Student: The target is a pyridoxamine 5'-phosphate oxidase family protein from a Chloroflexaceae bacterium: MIRTAPIAEPFGAADTAVTSWDVALQQIEQADVFWLATVRPDSRPHVAPVLAIWLADGFYFCAGTTTHKGRNLAHQADCVLTTAGALLHLVIEGHAHIVHDTATLQQVAAKYLSRYGWEVTIQEGAFYAEGAPSAGPPPYTVYAITPTVAFGFGSDGTCSPTRWRFV

The starting design is an 83-residue minibinder: SKSIEELFDKLKEKFPEQAEMISRFLKKLLEGGPSEAFYEHLFELAEQNFDKAMKFVSAMYLVWKADNEDSDDDDDDDFFSFR

Predicted complex (target, then binder):
């Protein structure tokens, strides 16, 4: 599925230029790690690192079945991904759900291989791998994060603060 | 296969003081040792920018540590990576 680019608008002062979503995508592809914020059942925040990927329709990550982030997202699907970048720091708000579709899982697996060098196999809607970075034995559940709004903050003064709304 | 050994030998040649440390670290993080594809990816990153390759390894450690130490009673994360 192909998503249209989000609507970029100035964040703060009127009439400032916007940073294009393509610049944000470049920072996403260069990111070392993402930090995922989730909500515990008792409403306290939780933040954990993830190795996320971007595909045309949003972010994806995988996790073992016993992780706090997995349990938190089962309770509350709203989450935030953040990452720091050389040109632009990003905050991406969205909703998480488990990926069951085999075609989507195949695309995610291919991206993990090219992005992080991880080889996975798909069995019964989950990832299996030797030497995966995720904790414990398989299966690893794949989550999609559908973004709703993102914010970019310039890191070195070259990018204007921007808000992107996803339709 | 010998492909993994060849990739490790290239890593040792280019980064001799760090190669054994990196290998032990990755084995500890990735139960059963990293795959051939992972070593190829790491080598490509290291050729482009060694600092970037080490940040990638550090990110993997962070994820592994968070996932392995993640429990209701012990969900504190004592390890932070800076950028």
């Amino acid at each position: 599925m192909i998503r249209t680019a989000p609507i970029a608008e100035p964040f703060g002062a009127a009439d400032t230029a916007v940073t294009s979503w393509d610049v944000a995508l470049q920072q996403i592809e260069q990111a070392d790690v993402f930090w995922l914020a989730t909500v515990r059942p008792d409403s306290r925040p939780h933040v954990a690192p993830v190795l996320a990927i971007w595909l045309a329709d949003g972010f994806y990550f995988c996790a073992g079945t016993t992780t706090h982030k997995g349990r938190n997202l089962a309770h509350q699907a709203d989450c935030v991904l953040t990452t720091a970048g050389a040109l632009l720091h990003l905050v991406i708000e969205g909703h998480a759900h488990i990926v069951h579709d085999t075609a989507t899982l195949q695309q995610v697996a291919a991206k993990y291989l090219s992005r992080y060098g991880w080889e996975v196999t798909i069995q019964e809607g989950a990832f299996y791998a030797e030497g995966a970075p995720s904790a414990g034995p398989p299966p690893y559940t794949v989550y999609a994060i559908t973004p709703t709004v993102a914010f970019g903050f310039g890191s070195d003064g070259t990018c204007s603060p921007t808000r992107w709304r996803f339709v | 296969s010998k492909s993994i050994e060849e990739l490790f030998d290239k890593l040792k040649e280019k980064f001799p003081e760090q190669a054994e440390m990196i290998s032990r670290f990755l084995k500890k993080l990735l139960e059963g040792g990293p795959s051939e594809a992972f070593y190829e990816h790491l080598f490509e990153l290291a050729e482009q920018n060694f600092d970037k390759a080490m940040k990638f390894v550090s990110a993997m450690y962070l994820v592994w540590k968070a996932d392995n130490e993640d429990s209701d009673d012990d969900d504190d994360d004592d390890f932070f990576s800076f950028r």

How does it sit?

Tutor: Its fourth helix lies across target strand residues Trp35, Pro49 and Val50, between Asp32 and Lys69. Its third helix meets the target around Tyr116 and Gly117. All structures and outcomes here are computed from models, not measured.

Student: The first step puts asparagine in place of binder Asp70, which touches target Thr67 and His68, and glutamate in place of Asp77, which has no steady contact. Is the binder likely to be stickier?

Tutor: No, likely about the same. Neither new residue holds a contact, so Asp70's seem dispensable here. The start remains the working design.

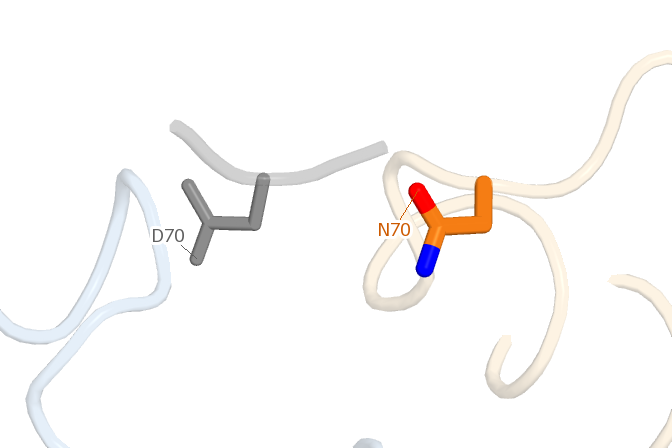
Asparagine in place of Asp70, with no target residue near enough to draw; close-ups show old side chains gray, new ones orange and target residues blue. Only one of the repeated predictions is pictured each time, with dashes for its possible hydrogen bonds; the text follows the consensus of the predictions, so the two can differ.

Student: Next come serine in place of Asp67, which salt-bridges target Lys69 and hydrogen-bonds to Ser134, and asparagine in place of Ser81, which is off the interface. Does affinity rise?

Tutor: No, predicted affinity holds level, and neither is kept. Ser67 touches only target Ala135, so those polar links apparently add little.

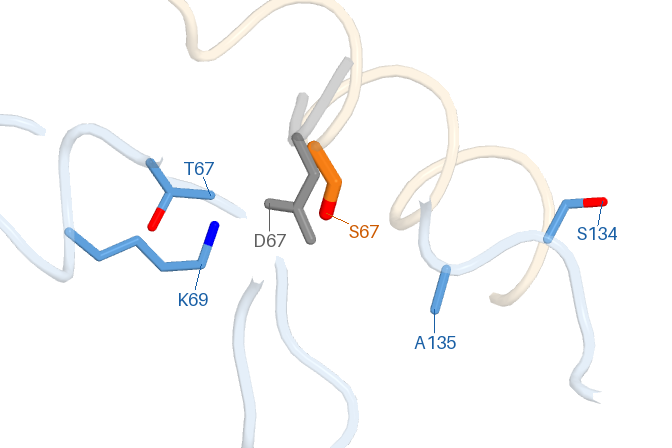
Serine in place of Asp67, with target Thr67, Lys69, Ser134 and Ala135.

Student: Weaker or stronger with alanine in place of Leu30 and tryptophan in place of Asp75, neither a steady contact?

Tutor: Neither, as modelled. The pose shifts, but both positions stay unengaged. The working design stands.

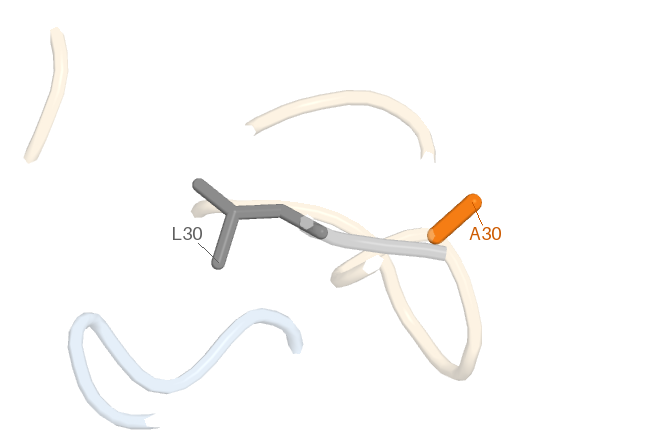
Alanine in place of Leu30, with no target residue close by.

Student: Does histidine in place of Leu29, also off the interface, compromise binding?

Tutor: No, it is predicted to match the working design, probably because histidine finds no partner either. It is not retained.

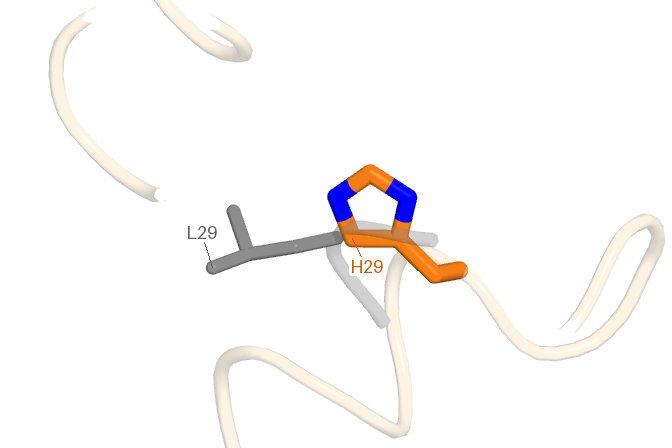
Histidine in place of Leu29, with no target residue close by.

Student: Binder His41, in the third helix, hydrogen-bonds to the backbone of target Arg115. Will the target be bound less tightly with lysine in its place?

Tutor: No, more tightly, by prediction, and this becomes the working design. Lys41 still rests on target Tyr116 and Gly117 but bonds to Ser114's backbone. Its long, flexible amine plausibly suits the exposed carbonyls at that helix end. Binder Met60 also gains contact with target Leu51.

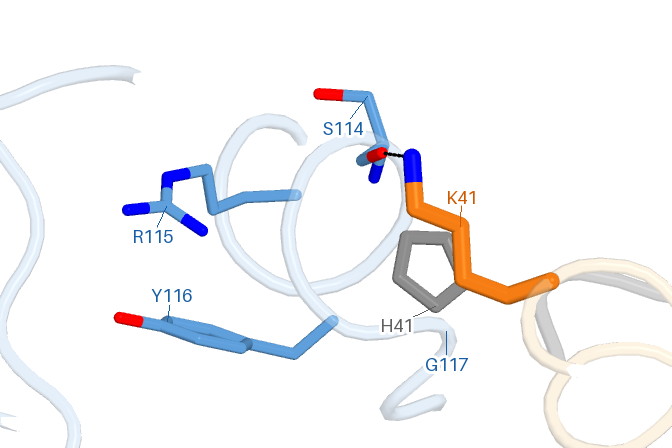
Lysine in place of His41, with target Ser114, Arg115, Tyr116 and Gly117.

Student: Now asparagine in place of Leu30, currently against target Gly131, and histidine in place of Asp70, hydrogen-bonded to target His68. Stickier?

Tutor: No, likely less sticky, so both are dropped. Both positions lose their contacts. Each tolerated another mutation earlier, so the cause is unclear.

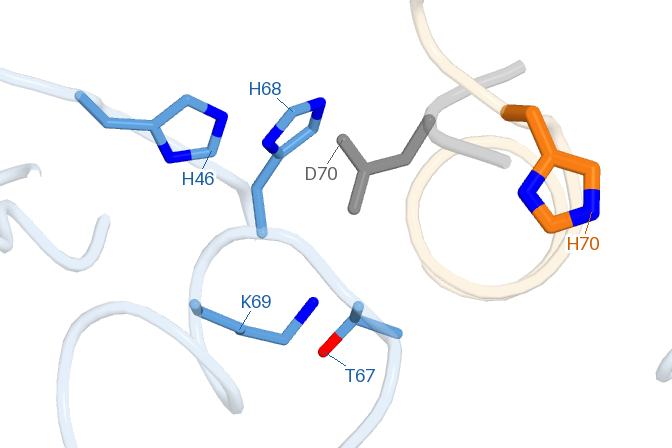
Histidine in place of Asp70, with target His46, Thr67, His68 and Lys69.

Student: Binder Lys52 salt-bridges target Asp32 and bonds to Gln30's backbone, while Lys55 leans on Asp32. Do arginine in place of Lys52 and aspartate in place of Lys55 gain affinity?

Tutor: No, they reduce predicted affinity and are discarded. The model finds no reliable placement. Aspartate beside target Asp32 may be repelled, though arginine could share the blame.

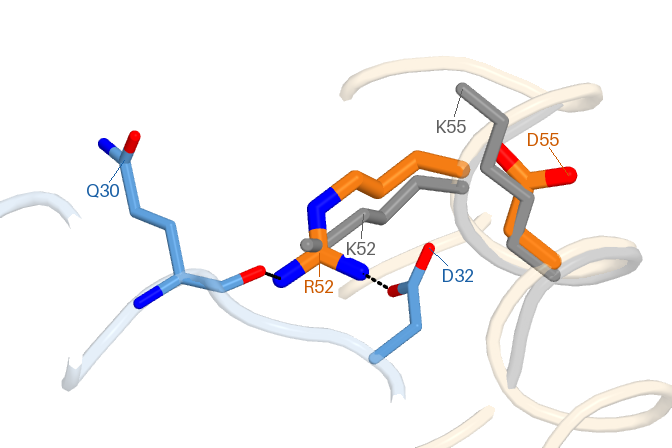
Arginine in place of Lys52 and aspartate in place of Lys55, with target Gln30 and Asp32.

Student: Weaker or stronger with just glutamate in place of that salt-bridging Lys52?

Tutor: Weaker, by prediction, with the pose again uncertain. Turning an attraction to target Asp32 into a repulsion is the probable cause. Lys52 stays.

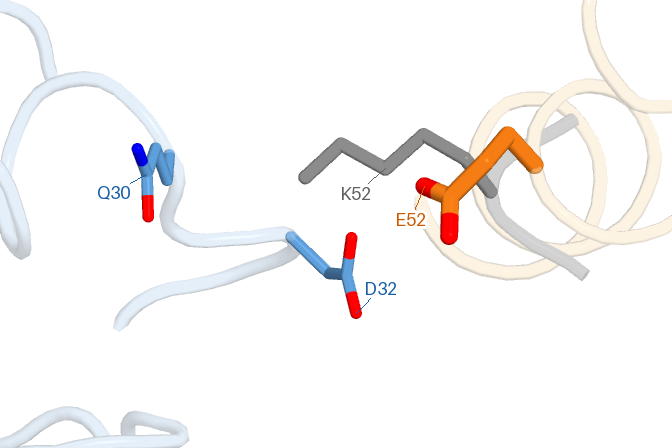
Glutamate in place of Lys52, with target Gln30 and Asp32.

Student: Does asparagine in place of Asp76, which only grazes target His68, compromise binding?

Tutor: No, computed binding is about equal, and it is left out. The grazing contact goes, while binder Trp64 picks up target Pro133. This peripheral charge seems unimportant.

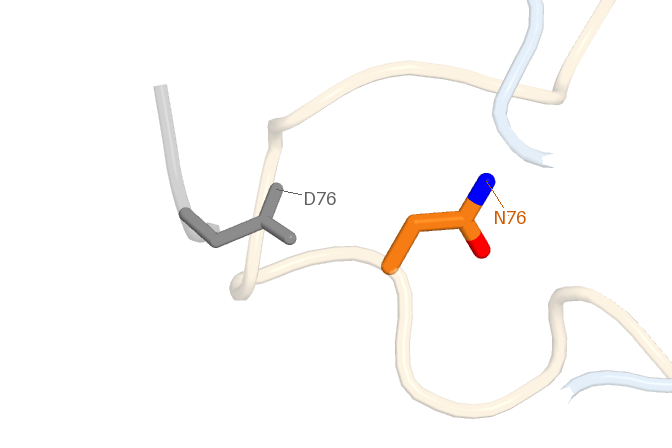
Asparagine in place of Asp76, with no target residue close by.

Student: Suppose histidine returns in place of Lys41, the partner of target Ser114, with glutamate in place of Lys52, the partner of target Asp32. Is the target held less tightly?

Tutor: Yes, less tightly in the prediction, with no dependable pose. Glutamate did that alone, so histidine's share is unknown. Both lysines remain.

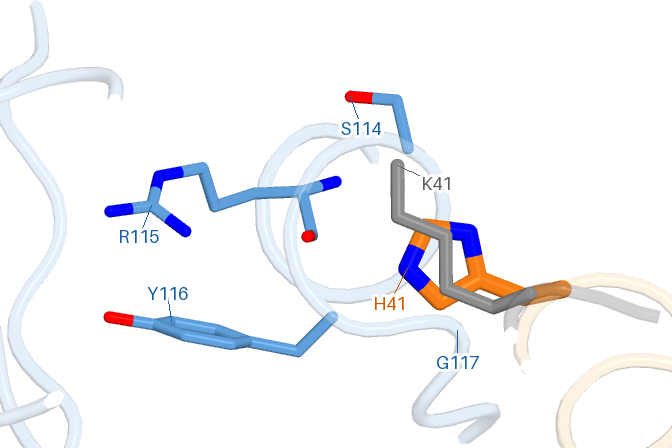
Histidine in place of Lys41, with target Ser114, Arg115, Tyr116 and Gly117.

Student: What about glutamate in place of Ala66, which sits on target Pro49, and methionine in place of Asp67, paired with target Lys69? Stickier?

Tutor: No, likely less sticky, and neither survives. The binder's placement becomes doubtful. Since serine was tolerated at 67, I suspect a large, charged residue crowds Pro49, but methionine may contribute.

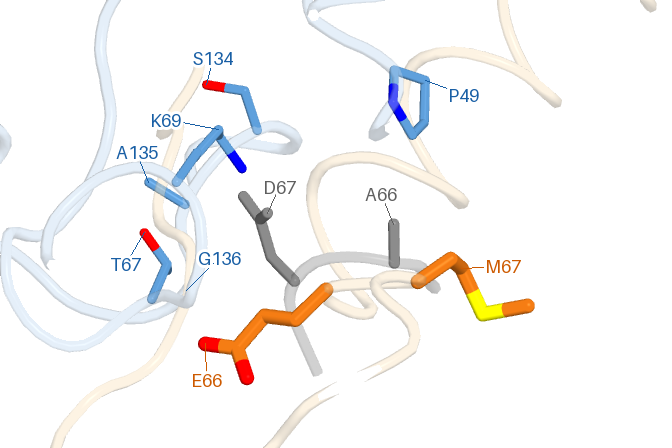
Glutamate in place of Ala66 and methionine in place of Asp67, with target Pro49, Thr67, Lys69 and Ser134 to Gly136.

Student: Binder Met60 nestles against target Leu51, Tyr116 and Pro133. Is tyrosine in its place a gain-of-affinity mutation?

Tutor: Yes, predicted affinity improves, and it joins the working design. Tyr60 keeps those neighbors and hydrogen-bonds to Tyr116's backbone, so a ring with a polar tip seems to suit this greasy patch. Binder Asp74 gains a bond to target His68. Lys52 loses its links to target Gln30 and Asp32, suggesting that salt bridge is optional.

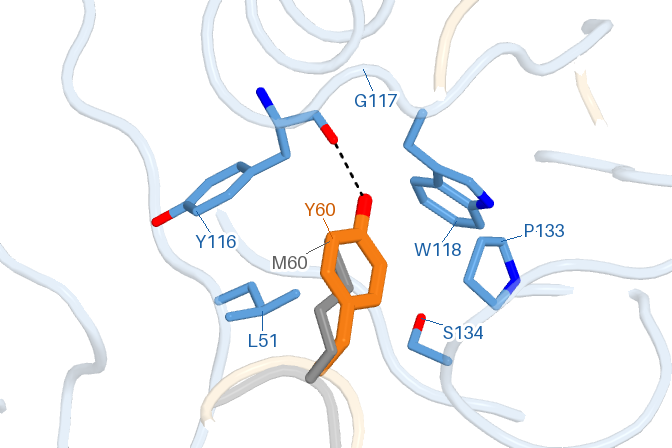
Tyrosine in place of Met60, with target Leu51, Tyr116 to Trp118, Pro133 and Ser134.

Student: Then asparagine in place of Ser35, which brushes target Gly117 and Glu119, and leucine in place of Trp64, which lies on target Ser134 and Ala135. Weaker or stronger?

Tutor: Stronger, as modelled, and both carry forward. Asn35 lightly meets target Gly131 to Pro133, while Leu64 adds Pro133 to the old contacts. Binder Asp70 regains target Thr67 and His68 as Asp74 lets go. Compact leucine may fit this loop better, but the credit cannot be divided.

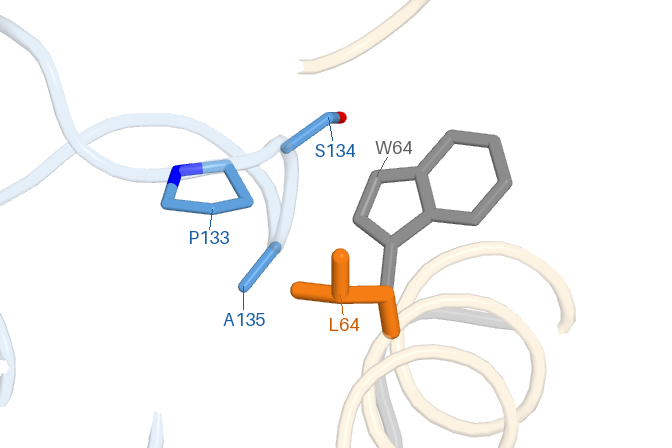
Leucine in place of Trp64, with target Pro133, Ser134 and Ala135.

Student: Tyr60 and Leu64 both touch target Pro133. Do tryptophan in place of Tyr60 and lysine in place of Leu64 compromise binding?

Tutor: Yes, they are predicted to, so the working design stands. The pose moves: Trp60 reaches target Trp118 and Ala132, Lys64 only skims the loop, and binder Leu29 leaves Pro133, although Lys52 recovers its salt bridge. Extra bulk at 60 or lost nonpolar packing at 64 could be responsible.

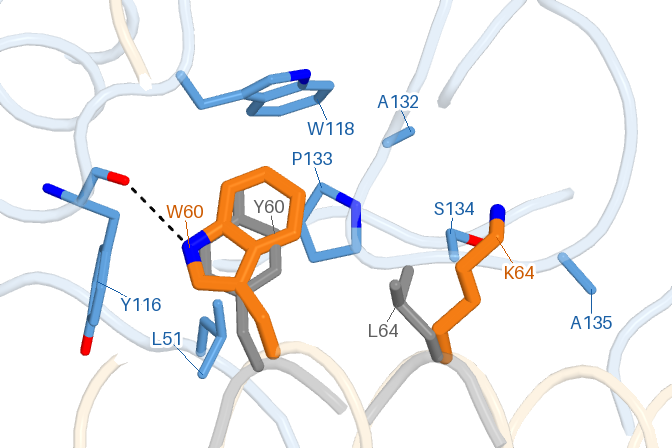
Tryptophan in place of Tyr60 and lysine in place of Leu64, with target Leu51, Tyr116, Trp118 and Ala132 to Ala135.

Student: With arginine in place of Lys55, against target Asp32, and leucine in place of Phe56, against target Tyr116, will the hold loosen?

Tutor: No, it is expected to tighten, and both enter the working design. Arg55 salt-bridges Asp32, and Leu56 still meets Tyr116, though binder Ala59 leaves Asp32. The new charge pair is a plausible reason, but leucine may help too.

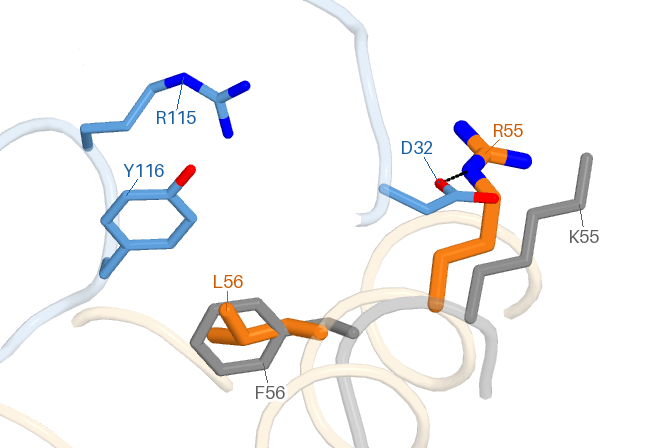
Arginine in place of Lys55 and leucine in place of Phe56, with target Asp32, Arg115 and Tyr116.

Student: Do phenylalanine in place of Leu29, now on target Pro133, and valine in place of Ala66, on target Pro49, make it stickier?

Tutor: No, likely far less sticky, and both are dropped. Each keeps its proline, but binder Phe38 loses target Pro133 and Leu64 loses Ala135, while Lys52 and Asn68 gain polar links. Either larger side chain might wedge the surfaces apart; the contacts alone do not explain so large a fall.

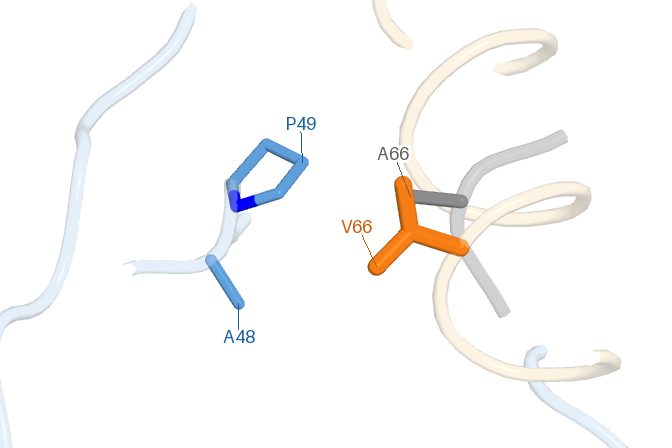
Valine in place of Ala66, with target Ala48 and Pro49.

Student: Which design is best overall?

Tutor: The one carrying Asn35, Lys41, Arg55, Leu56, Tyr60 and Leu64. It is predicted to bind far better than the start, with a confidently modelled interface: SKSIEELFDKLKEKFPEQAEMISRFLKKLLEGGPNEAFYEKLFELAEQNFDKAMRLVSAYYLVLKADNEDSDDDDDDDFFSFR

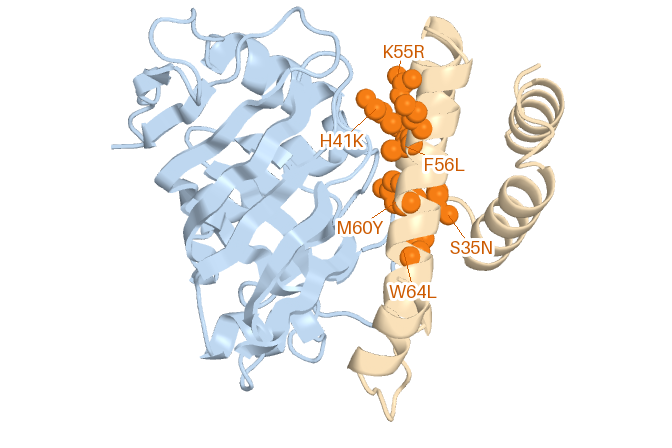
The final complex, target pale blue and binder pale orange, with side chains that differ from the start as orange spheres.

Student: So what does this target want?

Tutor: The predictions favor a nonpolar fourth-helix face: Leu62, Val63 and a small Ala66 around target Pro49, Leu56 against Tyr116, and Leu64 on the Pro133 loop, which binder Phe25, Leu29 and Phe38 also touch. The clearest individual gains are tyrosine at 60 and lysine at 41, each bonding to target backbone. Arginine at 55 complements target Asp32, while the binder's acidic tail seems to matter little.

They disfavor acid facing Asp32, most clearly at binder position 52. Larger residues at 66, and tryptophan at 60 with lysine at 64, also look best avoided, though that evidence comes only from paired mutations.